# Fitting a nanobody to a helical surface of an HD domain protein

The site on this HD domain protein from Bacteroidales poses a problem of mixed chemistry. Methionine, leucine, valine and tyrosine offer nonpolar surface to bury, but they lie among lysines and aspartates. A binder has to cover the greasy parts without stripping water from charged groups and leaving them unpaired.

Target sequence: MLGNQEKSIVQCAAALACQLHRGQVDKAGVDYFTGHLTTVAKMGSTWQEQIIGYLHDASEDTPNSVEQVLNLLDEKLESLLSDSDREEFTVALRLLNHHLAPDRETYIQRIKRNALAKAVKMHDLTHNMDLSRLPNPTRKDYERVKRYKKEYDYLSKL

Starting nanobody sequence: QVQLVESGGGVVQTGDSLMLSCTVSGHILEFGSMGWFRQTPRKQREFVAAILWLLDKIIYGNSVKGRFTVSRDNAKNMVYLRMNSLKPEDTAVYFCAVTWSVLEDLLREEGWKYWGQGTQVTVSS

In silico complex, binder last:
Amino acid sequence: MLGNQEKSIVQCAAALACQLHRGQVDKAGVDYFTGHLTTVAKMGSTWQEQIIGYLHDASEDTPNSVEQVLNLLDEKLESLLSDSDREEFTVALRLLNHHLAPDRETYIQRIKRNALAKAVKMHDLTHNMDLSRLPNPTRKDYERVKRYKKEYDYLSKL
Amino acid sequence: QVQLVESGGGVVQTGDSLMLSCTVSGHILEFGSMGWFRQTPRKQREFVAAILWLLDKIIYGNSVKGRFTVSRDNAKNMVYLRMNSLKPEDTAVYFCAVTWSVLEDLLREEGWKYWGQGTQVTVSS
């Protein structure tokens, strides 16, 4: 159950994600914010998962660093994030930026060790594995989903 | 085009067991959830059982839990429904279904995209 302050922070993260990803679409041509980002955020069971769900691709897909993303979020907030929450979000967002890892295997391994990043990545993989979103899946789409399934299974084990 | 063909239906007596099979064409089993629904005349299809693609989670409808078992054999592209302790209330046309969707409500028929033609199961008193 989210309190009023937590709902407000999540709404600010949604507004920021909408602004940063304006004009972006997914592989099926669906608006990236209303489609992918909102779907991933809504899978979150905590306000932290919802915030990171909205923002998980911001430093990957826009010209903003993780620090810049969190500074922009703070500008929208009535009250700043606590130092603890900001640190938690910084770590999760850095882990979720695949450009900051040397390879895909290391990227997924590092994510598994962090509870917040792991939860959000599993939501992200779930949405990306949904072949019903693609009208005409190609052989490359099937191979990608096979890889994502293996990553999901790895992340799901204790 | 995905094709599903059910088999194994028939007439049995109360208390008997029966196994239904569903042959699924193509690669849908590698990338999808599978399930069983049943329908009596003038009613909507009722959820019976499913194996969800993520984590192979198995879900049963309340009226069949403990009596029915769903399983699959991906090497043979087959889905099975073993029905034990059959009752007259289990009389219905049984449908196999599959879907690539991972986010739809799979307890409802609207969550499933591909359906077989159905096989009749009749349980006599």

Numbering runs sequentially along each chain, not by an antibody scheme. All structures and binding outcomes here are computer predictions, not measurements.

The nanobody begins with all three binding loops engaged. Phe31 in CDR1 rests against target Leu131, Tyr142 and Lys146. In CDR2, Trp53 covers target Met129, Val145 and Lys149, while Leu54 and Leu55 meet target Tyr152. In CDR3, Trp100 lies on target Leu131 and Ser132, Val102 on target Thr126 and Asp130, and Leu103 on target Met43.

Each step makes swaps in the parent, the best nanobody so far, and is judged against it.

## Step 1: Positions 102 and 103

With Val102 to Leu and Leu103 to Thr, computed binding goes up sharply, and this becomes the parent. Leu102 keeps target Thr126 and Asp130, reaches Met129 and adds a backbone hydrogen bond with Asp130. Thr103 still meets target Met43. Elsewhere, Leu55 gains target Ser156 and Trp100 loosens from target Leu131. Leucine's extra reach may help, but the swaps share the credit.

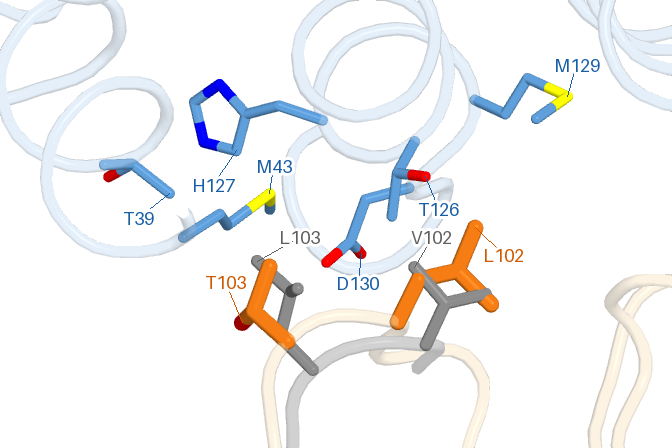
Val102 to Leu and Leu103 to Thr near target Met43, Thr126, Met129 and Asp130, with old side chains gray, new ones orange and target residues blue. These views use one predicted model apiece and draw its polar contacts as dashes; the text counts only contacts that most of the models share.

## Step 2: Positions 31, 56 and 103

Phe31 to Ile, Asp56 to Ser and Thr103 to Leu together rank worse, so the parent stays. Ile31 keeps the ring's partners and adds target Val145, and Leu103 retains target Met43. Ser56 trades a salt bridge with target Lys149 for hydrogen bonds to Lys149 and Asp153. Leu54 leaves target Tyr152 and takes over target Met129 and Val145 from Trp53. No single cause stands out.

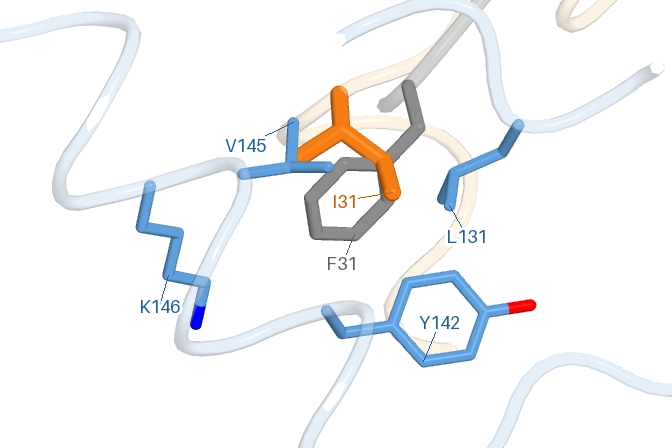
Phe31 to Ile among target Leu131, Tyr142, Val145 and Lys146.

## Step 3: Positions 28, 30, 54 and 55

Ile28 to Val, Glu30 to Arg, Leu54 to Lys and Leu55 to Ile are predicted to be severely damaging and are dropped. The nanobody cannot be placed reliably. Both parent leucines lean on target Tyr152, and new positive charges may be unwelcome near target Lys146 and Lys149.

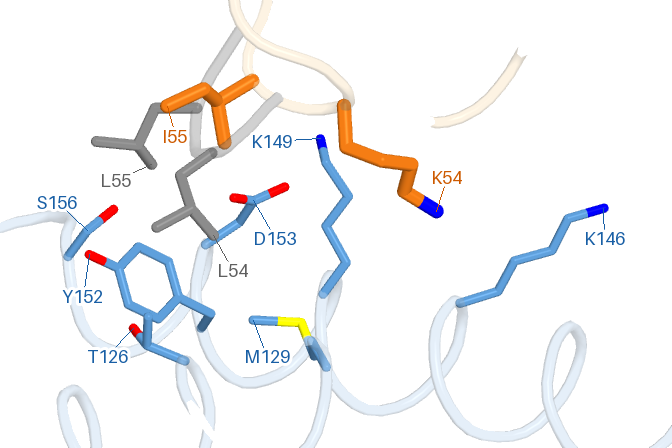
Leu54 to Lys and Leu55 to Ile, overlaid on the parent's pose near target Lys149, Tyr152 and Asp153.

## Step 4: Positions 100, 101 and 102

After Trp100 to Lys, Ser101 to Pro and Leu102 to Gly, computed binding goes down steeply, and the parent stands. No dependable complex emerges. Glycine removes the side chain that covers target Thr126, Met129 and Asp130, while proline restricts the backbone and could reshape CDR3.

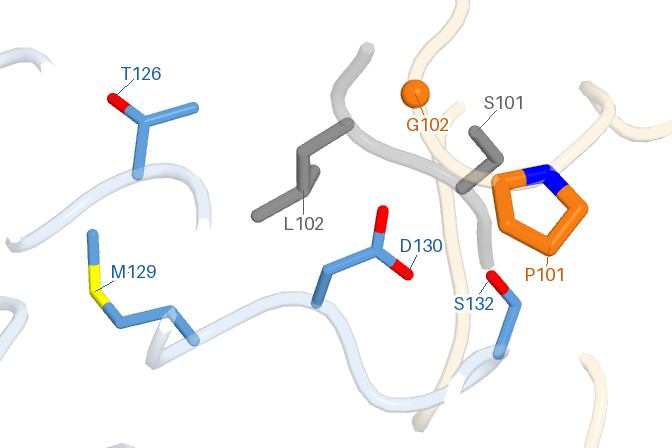
Leu102 to Gly and Ser101 to Pro, overlaid on the parent's pose near target Met129, Asp130 and Ser132.

## Step 5: Positions 101 and 102

Ser101 to Asp with Leu102 to Met is far inferior by the score and is discarded. Its placement is uncertain. In the parent, Ser101 grazes target Asp130, so an aspartate there might be repelled, and flexible methionine may not reproduce leucine's fit.

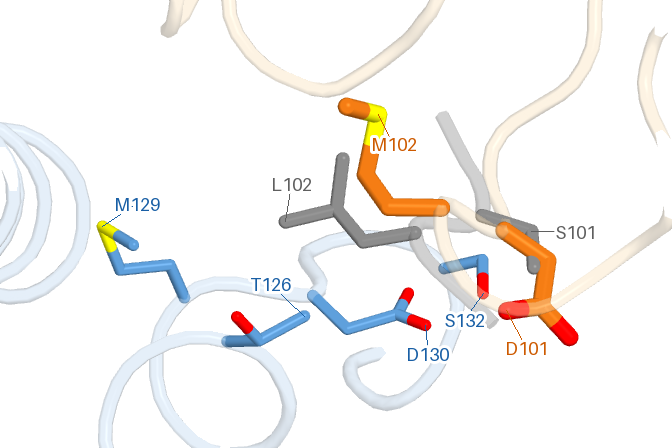
Leu102 to Met and Ser101 to Asp, overlaid on the parent's pose near target Thr126, Met129 and Asp130.

## Step 6: Positions 31, 55, 102 and 103

Phe31 to Trp, Leu55 to Gly, Leu102 to Phe and Thr103 to Ser rank far worse and are not kept. Without a trustworthy structure, the reasons are guesses: larger rings may crowd positions 31 and 102, and Gly55 lacks a side chain to lay against target Tyr152, Asp153 and Ser156.

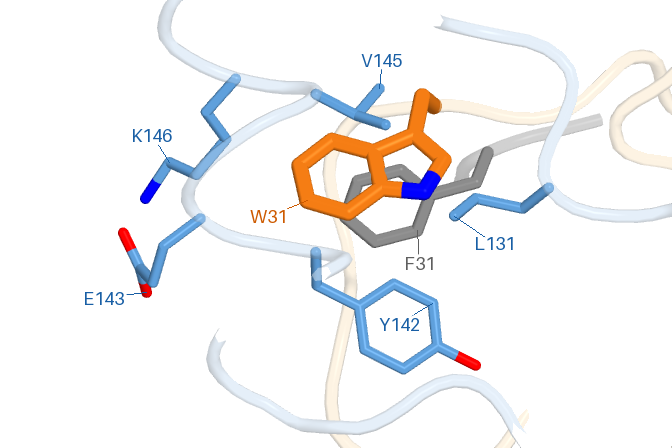
Phe31 to Trp beside target Leu131, Tyr142, Val145 and Lys146.

## Step 7: Positions 56 and 107

Asp56 to Asn with Leu107 to Arg is predicted to be advantageous, and both carry forward. Asn56 replaces the salt bridge to target Lys149 with hydrogen bonds to Lys149 and Asp153. An amide both donates and accepts, which plausibly suits these oppositely charged neighbours. Leu54 takes over target Met129 and Val145 from Trp53 and gains a backbone hydrogen bond with target Lys149, while Ile28 eases off target Tyr142. Position 107 has no lasting contact either way, though it could contribute indirectly.

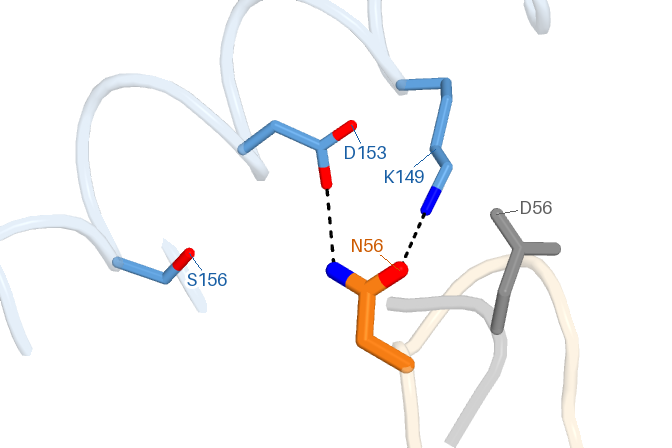
Asp56 to Asn beside target Lys149, Asp153 and Ser156.

## Step 8: Positions 31, 53, 100 and 103

With Phe31 to Trp, Trp53 to Asp, Trp100 to His and Thr103 to Asn, computed binding goes down heavily, leaving the parent in place. The prediction settles on no clear arrangement. Three aromatic contacts change at once, including Phe31 and Trp100 around target Leu131, so blame cannot be assigned.

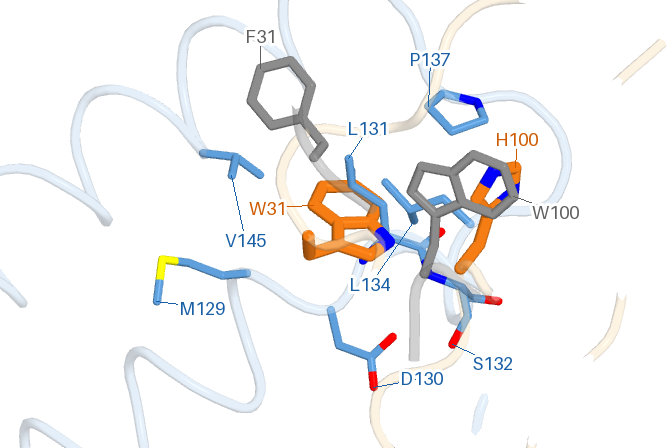
Phe31 to Trp and Trp100 to His, overlaid on the parent's pose near target Leu131, Ser132 and Val145.

## Step 9: Positions 28, 33, 58 and 111

Ile28 to Gly, Ser33 to Val, Ile58 to Thr and Gly111 to Ala rank better, giving a new parent. Position 28 only brushes target Tyr142 before and after, and the others have no persistent target partner. Thr103 now settles against target Thr39, but the contacts do little to explain the gain.

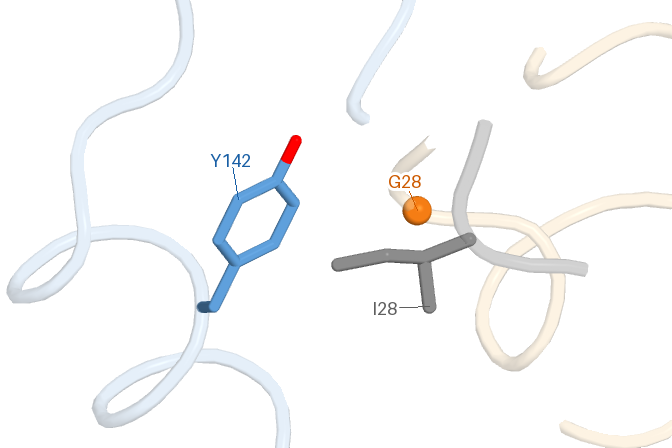
Ile28 to Gly near target Tyr142.

## Step 10: Positions 28, 31, 55 and 102

Gly28 to Ala, Phe31 to Leu, Leu55 to Lys and Leu102 to Val are predicted to be very damaging and are set aside. The binding geometry is unresolved. Plausible costs are the smaller side chains at 31 and 102 and a charge where Leu55 covers target Thr126 and Tyr152.

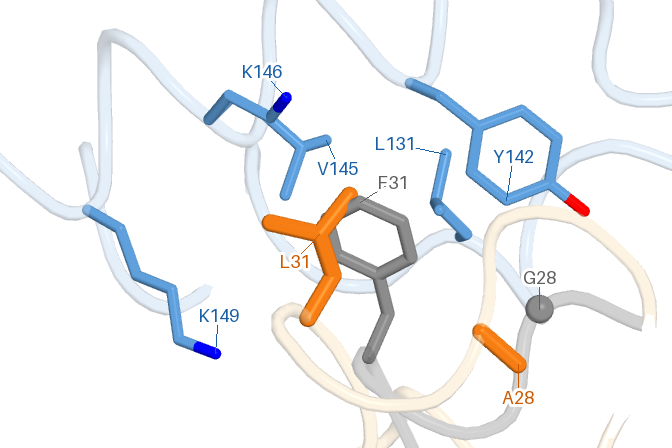
Phe31 to Leu and Gly28 to Ala near target Leu131, Tyr142 and Lys146.

## Step 11: Positions 53, 104 and 109

Trp53 to Glu, Glu104 to Gly and Glu109 to Pro make a design superior by the score, which becomes the parent. Glu53 gives up the ring's contact with target Lys149 but preserves the backbone hydrogen bond.

Positions 104 and 109 have no regular target partners, yet CDR3 gains hydrogen bonds: Trp100 pairs backbone to backbone with target Ser132, and Thr103 forms a backbone bond with target Asp130. Glycine and proline may favor a loop shape that allows this. Meanwhile, Leu54 releases target Met129 and Leu102 loosens from target Thr126.

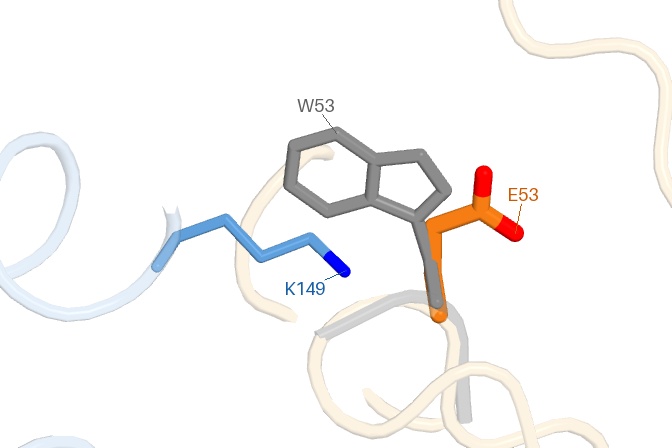
Trp53 to Glu beside target Lys149.

## Step 12: Positions 28, 58, 102 and 103

Gly28 to Ile, Thr58 to Ile, Leu102 to Val and Thr103 to Leu, all returns to starting residues, rank far worse and are dropped. Val102 merely skims target Thr126 and Asp130, losing Met129 and the backbone bond. Leu103 touches target Met43 and Asp130 without threonine's hydrogen bonds, and Trp100 loses its bond to target Ser132. New contacts, including a hydrogen bond from Ser101 to target Asp130, apparently cannot compensate. Neither isoleucine engages the target, making CDR3 the likelier cause.

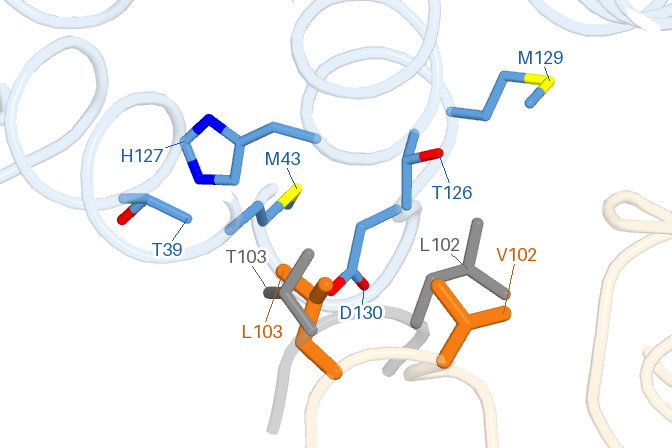
Thr103 to Leu and Leu102 to Val near target Met43, Thr126, Met129 and Asp130.

## Step 13: Positions 28, 55 and 102

Gly28 to Arg, Leu55 to Phe and Leu102 to Arg send computed binding far down, and the parent remains. No credible docking results. Arginine might seem a natural partner for target Asp130, but it replaces a leucine that also covers target Met129, where nonpolar fit may matter more.

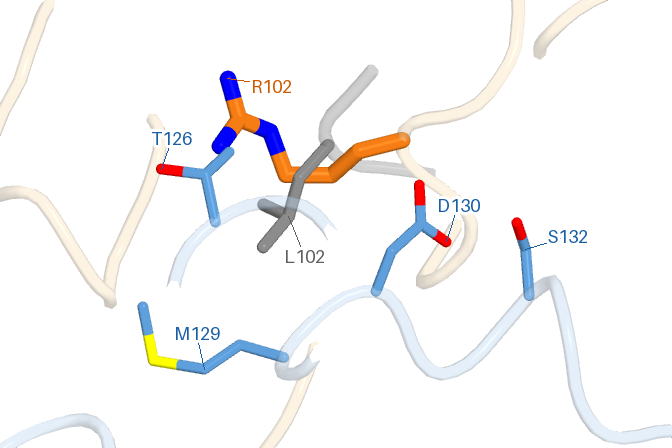
Leu102 to Arg, overlaid on the parent's pose near target Met129 and Asp130.

## Step 14: Positions 54 and 100

Leu54 to Gln with Trp100 to Asp is greatly inferior by the score and is discarded. The nanobody adopts a different pose, in which neither new residue holds the target. Leu54's contacts with target Val145 and Lys149 disappear, as do Trp100's with target Leu131 and Ser132. One or both hydrophobic side chains probably anchor the parent's orientation.

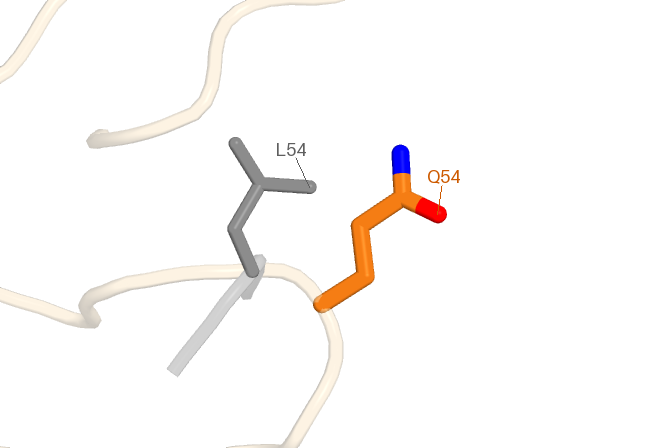
Leu54 to Gln, with the parent overlaid on the new pose and no target residue close enough to draw.

## Step 15: Positions 28 and 56

Gly28 to Met and Asn56 to Ser rank worse and are not retained. Met28 gains contact with target Tyr142, but Ser56 loses the hydrogen bonds to target Lys149 and Asp153. Serine makes those bonds in step 2, so the shorter side chain may reach only in certain loop arrangements.

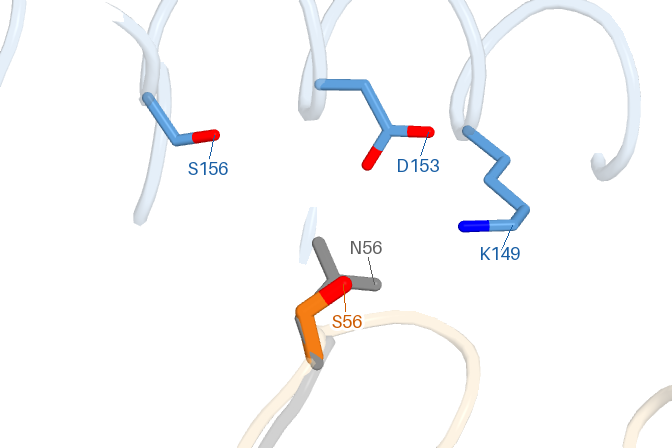
Asn56 to Ser beside target Lys149, Asp153 and Ser156.

## Step 16: Positions 56, 101, 102 and 103

Asn56 to Asp, Ser101 to Asp, Leu102 to Lys and Thr103 to Tyr are predicted to be highly damaging, so the parent holds. The modelled complex is too uncertain to read. Acids near target Asp153 and Asp130, a charge beside target Met129 and a bulky ring in threonine's place could each contribute.

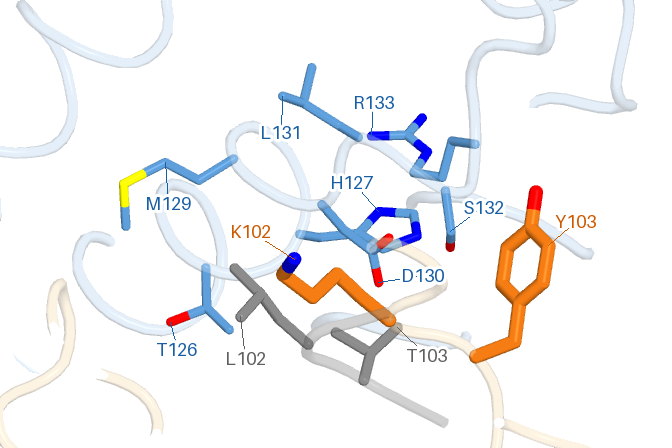
Thr103 to Tyr and Leu102 to Lys, overlaid on the parent's pose near target His127, Met129 and Asp130.

## Step 17: Positions 28, 32 and 103

With Gly28 to Ile, Gly32 to Ala and Thr103 to Ile, computed binding goes down, and the parent is kept. Ile28 meets target Tyr142, while Ala32 finds no stable partner. Ile103 retains threonine's neighbours and backbone bond and adds target Thr126, but has no hydroxyl to offer target Asp130. Trp100 also loses its bond to target Ser132. Extra nonpolar contact seems not to repay the lost hydrogen bonds.

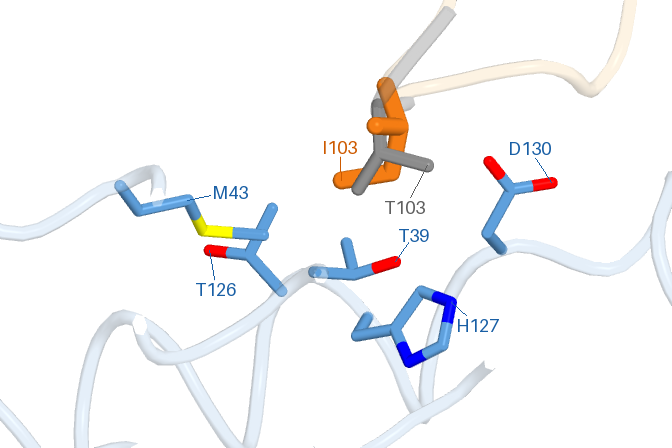
Thr103 to Ile among target Thr39, Met43, Thr126, His127 and Asp130.

## Step 18: Positions 32, 33, 53 and 103

Gly32 to Ala, Val33 to Thr, Glu53 to Asp and Thr103 to Ile rank far worse and are dropped. No reliable placement is found. Ala32 and Ile103 still permit one in step 17, which casts suspicion on Thr33, Asp53 or the combination, although position 28 also differs.

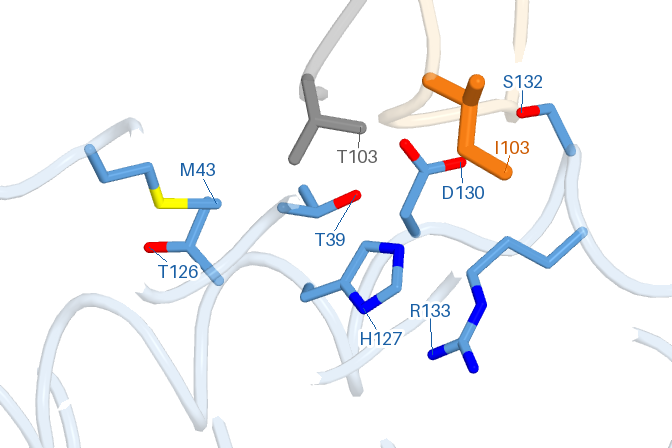
Thr103 to Ile, overlaid on the parent's pose near target Thr39, Met43, His127 and Asp130.

## What this target wants

The best design comes from step 11. It combines the swaps of steps 1, 7, 9 and 11, ranks far better than the start, and has a confidently predicted interface.

Final nanobody sequence: QVQLVESGGGVVQTGDSLMLSCTVSGHGLEFGVMGWFRQTPRKQREFVAAILELLNKTIYGNSVKGRFTVSRDNAKNMVYLRMNSLKPEDTAVYFCAVTWSLTGDLRRPEAWKYWGQGTQVTVSS

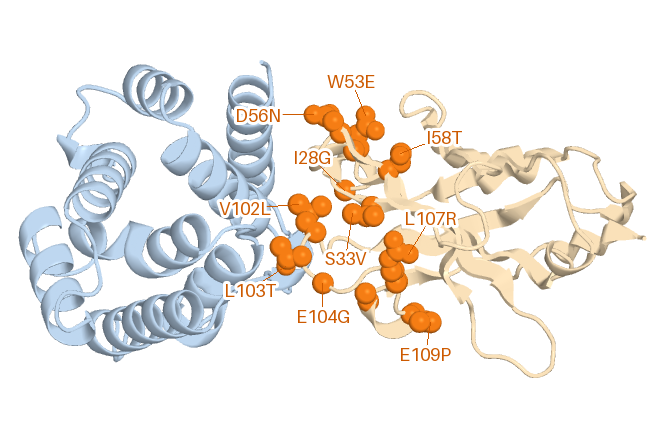
The whole final complex, with the target pale blue, the nanobody pale orange and side chains that differ from the start as orange spheres.

Every step changes several residues, so preferences at single positions remain inferences. The predictions favor hydrophobic anchors in all three loops: Phe31 against target Leu131, Tyr142, Val145 and Lys146; Leu54 against target Val145 and Lys149; Leu55 against target Thr126 and Tyr152; Trp100 against target Leu131 and Ser132; and Leu102 against target Met129 and Asp130.

Beside the target's charges, they favor compact, neutral hydrogen bonders. Asn56 bridges target Lys149 and Asp153, and Thr103 bonds to target Asp130 while nestling against Thr39, Met43 and His127. They also favor loop shapes that preserve backbone hydrogen bonds with target Asp130, Ser132 and Lys149. Neither position 28 nor position 53 appears to need a large hydrophobic side chain.

The predictions argue against charges at the hydrophobic anchors, an acid at 101, and exchanging the hydrogen bonds at 56 or 103 for more nonpolar contact. The most consistent warning concerns Leu102: every variant that replaces it, whether with something smaller, larger, more flexible or charged, ranks far worse.